Scientist: A lone methionine sits near one end of the leucine-rich helical site on the SlyX homolog from Gammaproteobacteria. The target sequence is: MTEDRFIDLETRLAYQDESIRSLSDTLARQQKRIDQLESLVRQLLDRVKSMNEPVYKGTPADEIPPHY

The starting design, a 94-residue minibinder, is: SDEEELKELVKEIIEILIKIIKILEKTAAKLIELYKNLIKKDKKLRKQIKRLLKSIIVDIELAKEFKDLADELKEEIEEVIEDKDELKEEFDNA

How do they fit together?

Colleague: Two binder helices lie along the target helix, from around Leu13 to that methionine, Met51. Every structure and outcome here is predicted, with no binding measurements behind it. Replacements are always in the binder, and the residues they touch belong to the target.

Scientist: The first mutant combines Leu9→Phe and Leu45→Lys. The leucines rest on target Leu44 and Ile20, respectively. What happens?

Colleague: It ranks far better and becomes the parent sequence. Phe9 covers both Leu40 and Leu44. Lys45 lies against Gln16, Asp17 and Ile20, forms a salt bridge with Asp17 and hydrogen-bonds to the backbone of Leu13. Lysine plausibly suits this spot because its stem can cover a greasy surface while its tip pairs with an acid, though this mutant cannot separate the two replacements.

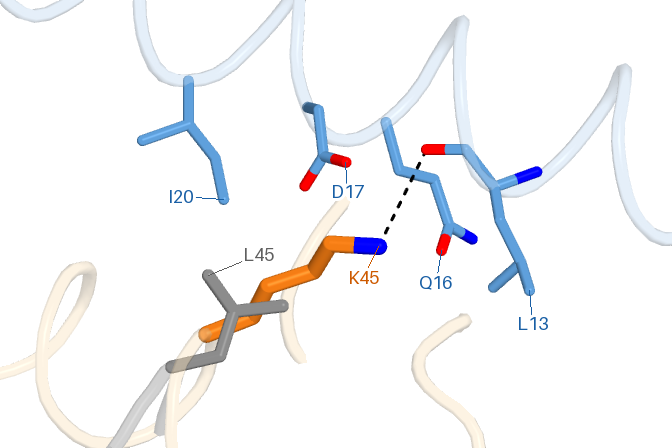
Leu45→Lys beside target Leu13, Gln16, Asp17 and Ile20, with the old side chain gray, the new one orange and target residues blue. These views use one predicted model apiece and draw its polar contacts as dashes; the text follows the consensus of the predictions, so the two can differ.

Scientist: Leu52 in the second helix sits against target Ser24. What about Leu52→Ile?

Colleague: That underperforms in silico. Ile52 only grazes Ile20, Ser24 and Leu27. Isoleucine branches closer to the backbone, so it probably fills this space less well despite being equally hydrophobic.

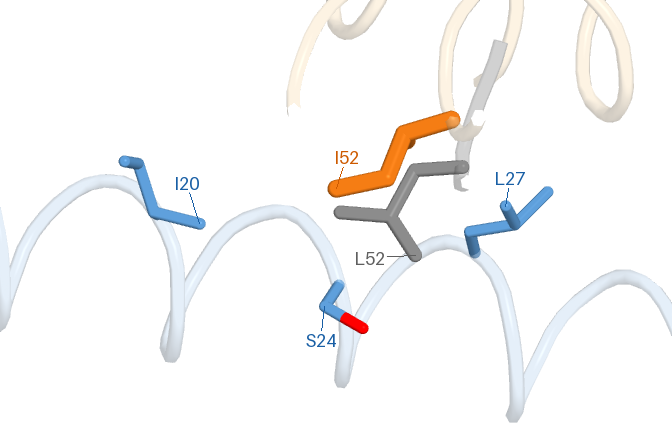
Leu52→Ile with target Ile20, Ser24 and Leu27.

Scientist: And Ile23→Val with Ile49→Met, where the isoleucines meet target Gln30 and Ile20, respectively?

Colleague: The pair is predicted to be harmful. Both new residues keep those partners, while binder Lys45 loses its packing against Gln16 and Asp17. That shift may matter, but neither replacement can be singled out.

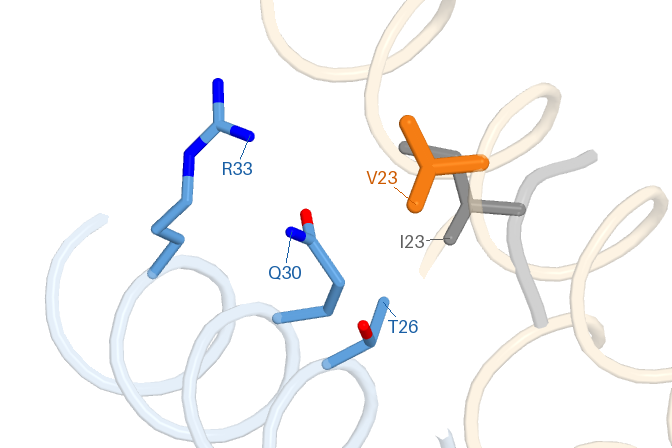
Ile23→Val with target Thr26, Gln30 and Arg33.

Scientist: Binder Leu24 also leans on target Gln30. How does Leu24→His fare?

Colleague: It ranks level with the parent sequence, which stays. His24 retains Gln30 and reaches Leu27. Beside a glutamine, a partly polar ring seems acceptable.

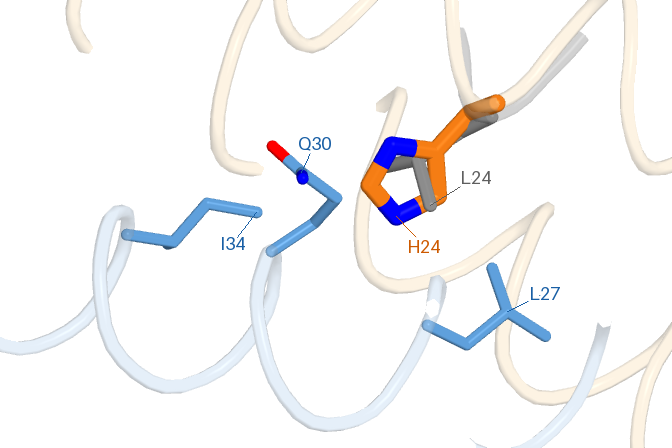
Leu24→His with target Leu27, Gln30 and Ile34.

Scientist: Next come Ile20→Val and Glu78→Asp. The binder's Ile20 touches target Arg33 and Ile34, while Glu78 has no lasting partner on the target.

Colleague: Together they are predicted to be harmless, with no gain to carry forward. Val20 holds both contacts and Asp78 remains unengaged, so the shorter side chains apparently sacrifice little.

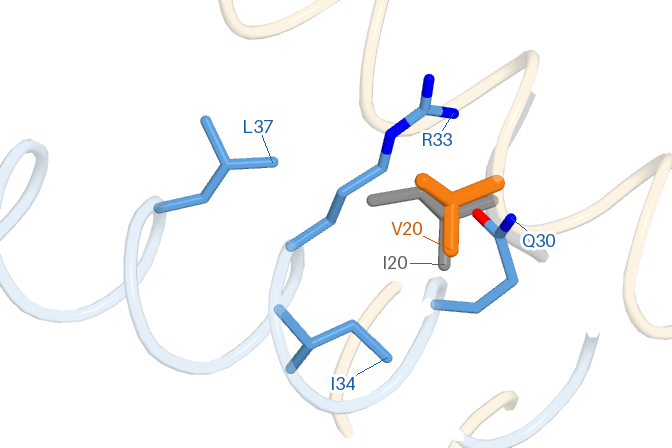
Ile20→Val with target Gln30, Arg33, Ile34 and Leu37.

Scientist: What of Leu34→Thr with Lys45→Tyr? Leu34 covers target Gln16, Ser19 and Ile20, and Lys45 makes the salt bridge to Asp17.

Colleague: This mutant ranks far worse. Thr34 keeps only Ile20. Tyr45 touches Ile20 and hydrogen-bonds to Asp17, but the charge pairing and the bond to the Leu13 backbone are gone. Either the reduced coverage or the missing charge could be responsible.

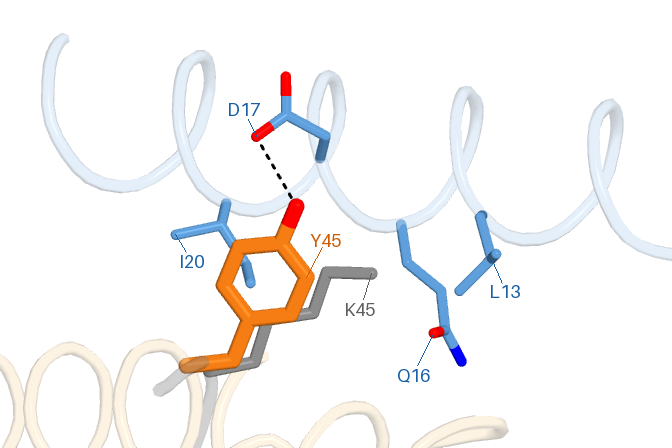
Lys45→Tyr with target Leu13, Gln16, Asp17 and Ile20.

Scientist: Farther along the second helix, Leu69 meets target Val41 and Val80 meets Met51. What do Leu69→Met and Val80→Tyr do?

Colleague: They are predicted to be helpful, and both enter the parent sequence. Met69 and Tyr80 keep the same partners. A flexible methionine or a broad aromatic face might fit those hydrophobic surfaces more closely, but the contacts alone don't explain the gain.

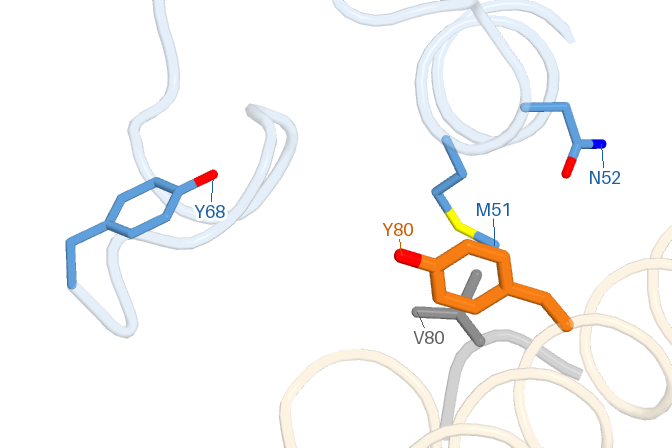
Val80→Tyr with target Met51, Asn52 and Tyr68.

Scientist: Back in the first helix, Leu31 lies against target Leu23. How about Leu31→Glu?

Colleague: It underperforms in silico by a wide margin. The mutant has no reliably predicted binding arrangement, so its contacts are unknown. Pressing a carboxylate against leucine would probably cost it water without offering a polar partner.

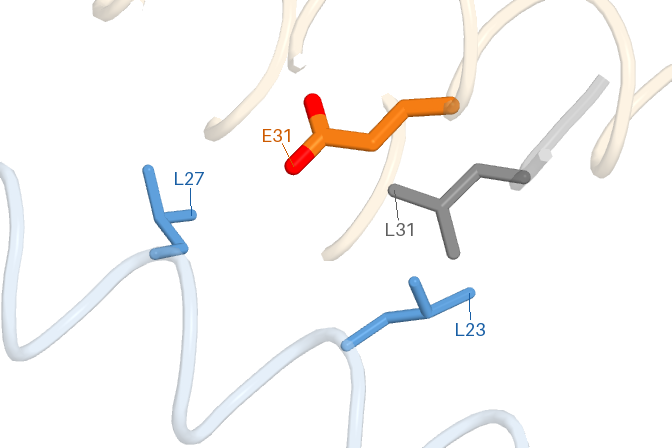
Leu31→Glu, overlaid on the parent sequence's pose, with target Leu23 and Leu27.

Scientist: Now take Ile16→Ala with Lys45→Thr. Ile16 contacts target Leu37, and Lys45 spans Gln16, Asp17 and Ile20.

Colleague: The combination ranks worse. Ala16 hardly reaches Arg33 and Leu37, and Thr45 merely brushes Ile20, without a salt bridge. Binder Ile39 picks up contacts in the nearby loop, but these apparently don't make up for the two shortened side chains.

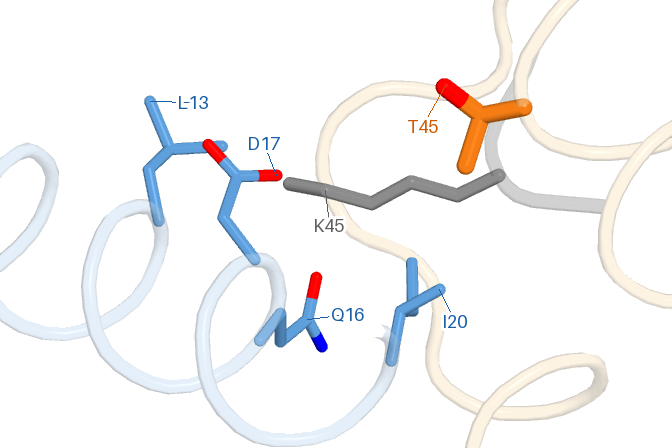
Lys45→Thr with target Leu13, Gln16, Asp17 and Ile20.

Scientist: Thr27 touches target Leu23, and Leu34 sits over Gln16, Ser19 and Ile20. What follows from Thr27→Asn with Leu34→Thr?

Colleague: They are predicted to be very harmful. Asn27 still meets Leu23, but Thr34 retains only Gln16. Both mutants containing Thr34 lose coverage and fall far behind, which suggests leucine's reach matters, although that replacement never appears alone.

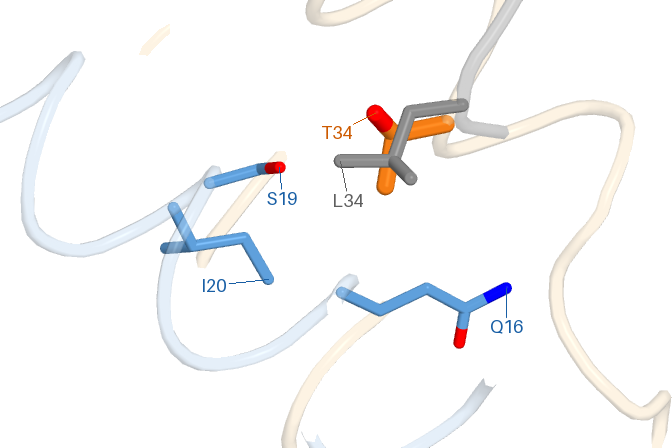
Leu34→Thr with target Gln16, Ser19 and Ile20.

Scientist: Suppose the same threonine, beside target Leu23, undergoes Thr27→Ile instead?

Colleague: The ranking is essentially unchanged, and threonine stays. Ile27 adds Thr26 and Leu27 to its partners, while binder Leu6 loses target Leu44 and binder Asp59 loses target Ile34. The gains and losses may cancel.

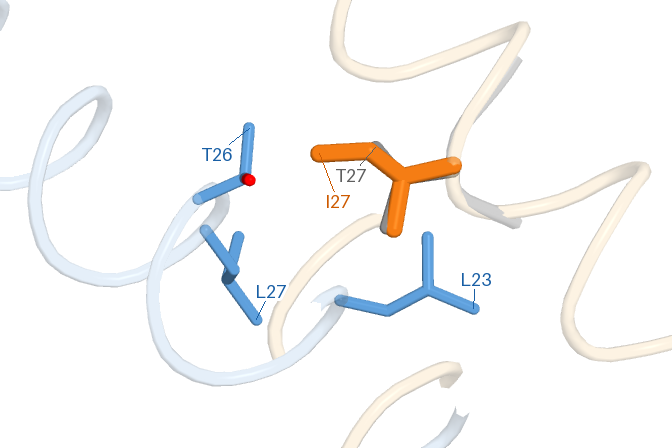
Thr27→Ile with target Leu23, Thr26 and Leu27.

Scientist: What about Lys45→Leu alone, restoring the starting residue where lysine meets target Gln16, Asp17 and Ile20?

Colleague: That ranks far worse. The leucine scarcely contacts Asp17 or Ile20, and the salt bridge disappears. This isolates the position and supports a real contribution from lysine in the first mutant. Long reach with a positive tip is the likely advantage, since tyrosine, threonine and leucine all lack that combination.

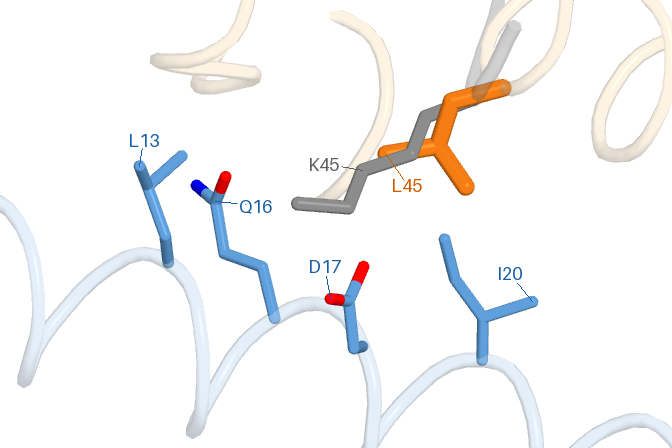
Lys45→Leu with target Leu13, Gln16, Asp17 and Ile20.

Scientist: Binder Leu73 nestles among target Leu44, Leu45 and Val48. How does Leu73→Ala compare?

Colleague: It outperforms the parent sequence in silico and takes its place. Ala73 touches only Leu44, while binder Ile13 gains a contact with Leu40. Perhaps the smaller side chain lets the helices settle together more comfortably, though the contacts don't establish why it helps.

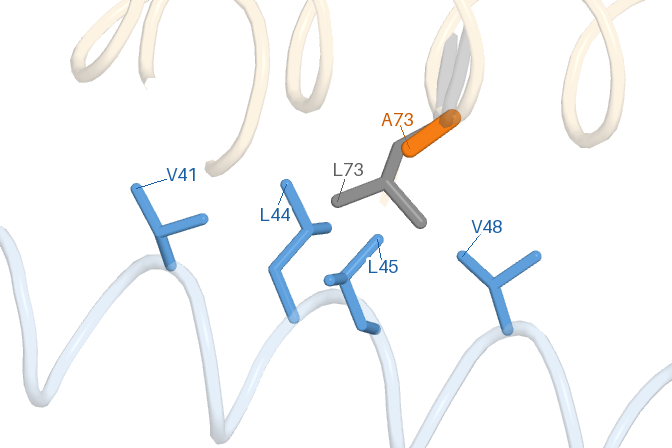
Leu73→Ala with target Val41, Leu44, Leu45 and Val48.

Scientist: Asp59 hydrogen-bonds to target Gln31 and lies against Ile34. What does Asp59→Ala do?

Colleague: It is predicted to be harmless, though it isn't kept. Ala59 only skims Leu27, Gln31 and Ile34, and binder Ser55 also loses its hydrogen bond to Gln31. Those bonds may be worth little because water can satisfy the same groups.

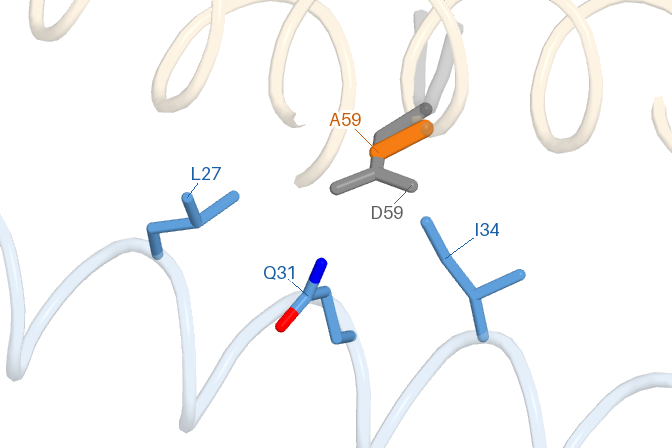
Asp59→Ala with target Leu27, Gln31 and Ile34.

Scientist: Here Ile20→Val comes with Glu86→Ala. The isoleucine still contacts target Arg33 and Ile34, and the glutamate has no stable contact with the target.

Colleague: The mutant ranks neither better nor worse, leaving the parent sequence in place. Val20 preserves both contacts and Ala86 makes no steady ones. Valine again seems large enough here.

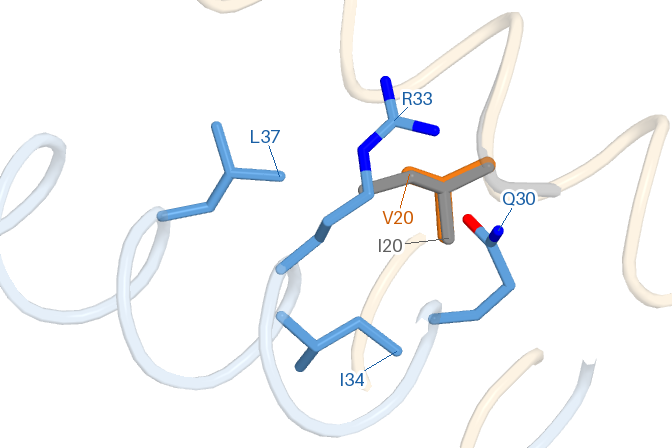
Ile20→Val with target Gln30, Arg33, Ile34 and Leu37.

Scientist: And Leu31→Ile with Gln48→Met? The old residues touch target Leu23 and Ile20, respectively.

Colleague: This pair underperforms in silico. Both contacts survive, although binder Lys45 no longer packs against Asp17. Altered branching at position 31 or a disturbance beside the lysine could be the cause, and the two can't be told apart.

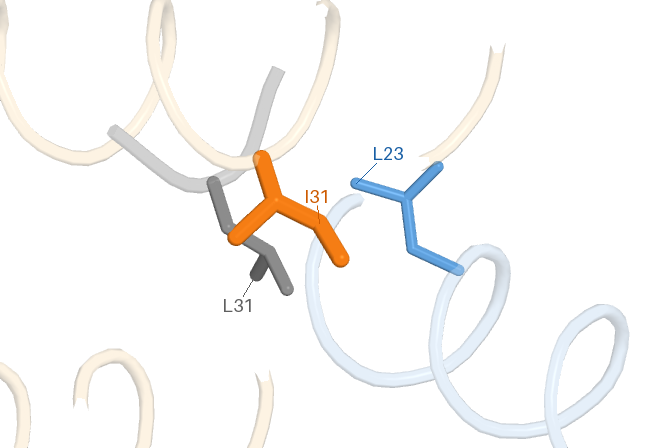
Leu31→Ile with target Leu23.

Scientist: In the loop, Ile39 rests on target Leu13. What is the effect of Ile39→Leu?

Colleague: It is predicted to be neutral, so isoleucine remains. Leu39 touches both Leu9 and Leu13, and neighboring binder Leu38 gains Gln16. This edge of the interface seems to accept either shape, with little reward for extra contact.

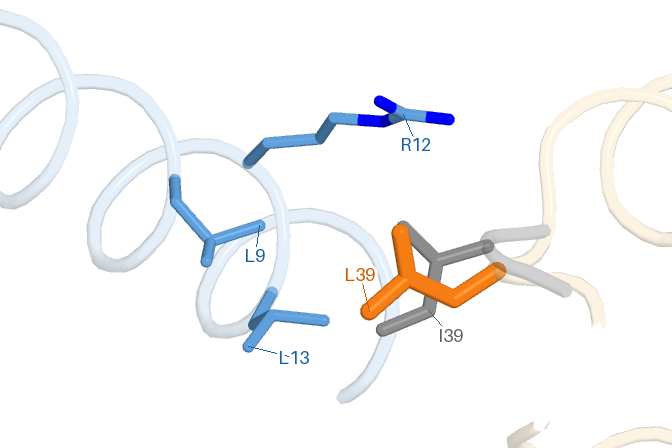
Ile39→Leu with target Leu9, Arg12 and Leu13.

Scientist: Leu6 contacts target Leu44 and Arg47, and Leu17 contacts target Leu37. How do Leu6→Val and Leu17→Trp fare together?

Colleague: They rank far worse. Val6 makes only glancing contact with Leu44 and Val48, whereas Trp17 spreads across Ile34, Leu37 and Val41. In the binder's second helix, Ala63, Ala73 and Ile77 each lose a partner. The bulky ring may wedge that helix out of position, or the shorter valine may leave a gap.

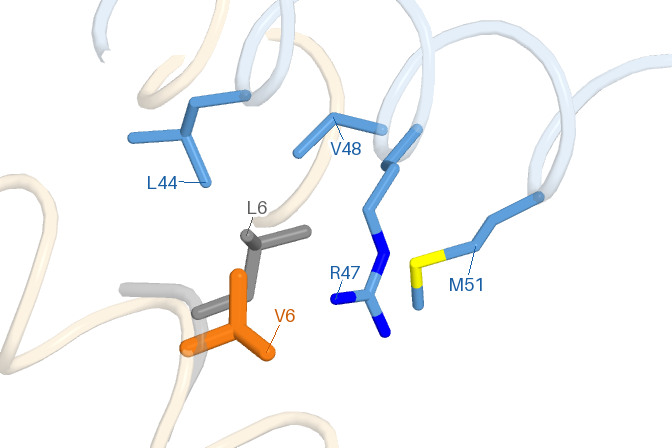
Leu6→Val with target Leu44, Arg47, Val48 and Met51.

Scientist: Phe66 lies on target Ile34 and Glu38. What about Phe66→Tyr?

Colleague: It performs much like the parent sequence in silico and isn't adopted. Tyr66 keeps both partners and adds Val41. The shared ring probably does the work, with the hydroxyl adding little.

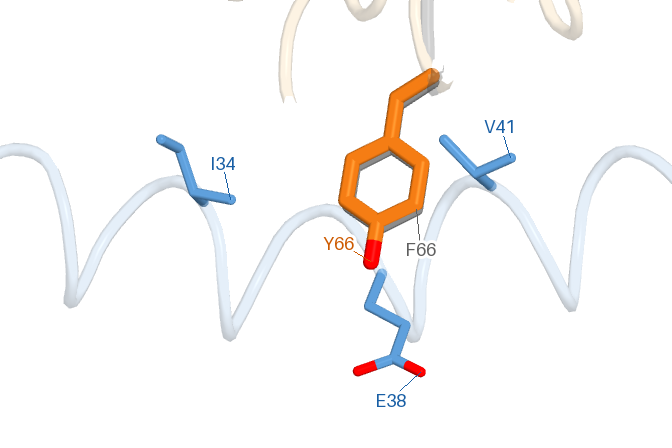
Phe66→Tyr with target Ile34, Glu38 and Val41.

Scientist: Which design comes out best overall?

Colleague: The one carrying Leu9→Phe, Leu45→Lys, Leu69→Met, Leu73→Ala and Val80→Tyr. It ranks far better than the start, and its interface is predicted with confidence. Its sequence is: SDEEELKEFVKEIIEILIKIIKILEKTAAKLIELYKNLIKKDKKKRKQIKRLLKSIIVDIELAKEFKDMADEAKEEIEEYIEDKDELKEEFDNA

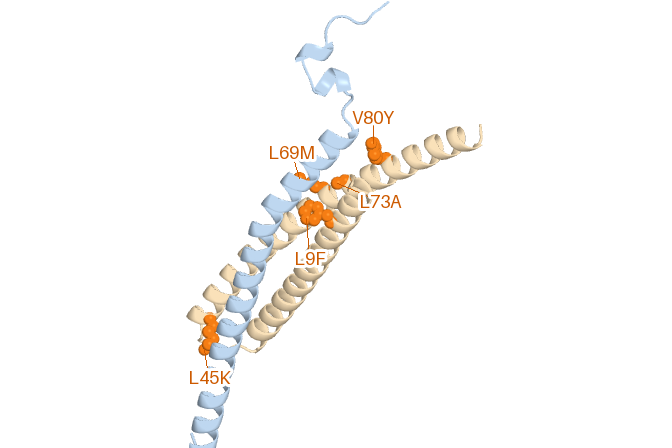
The whole final complex, with the target pale blue, the binder pale orange and side chains that differ from the start as orange spheres.

Scientist: So what does this target want from a binder?

Colleague: The predictions favor hydrophobic coverage along the target helix, plus a well-placed positive charge: lysine at binder position 45, lying over target Ile20 and pairing with Asp17. They also favor leucine at 31 against target Leu23, at 52 against Ser24 and, less certainly, at 34 over Gln16, Ser19 and Ile20. Near target Leu44, small alanine is preferred to leucine at binder position 73. Phe9, Met69 and Tyr80 in the binder cover the target's hydrophobic stretch from Leu40 to Met51, though each arrives with another replacement and its own contribution is uncertain.

Binder positions 20, 24, 27, 39, 59 and 66 each tolerate an alternative. The predictions argue against an acid at 31, isoleucine at 52, removing the charge at 45, and combining valine at 6 with tryptophan at 17. Fit appears to matter more than touching additional residues.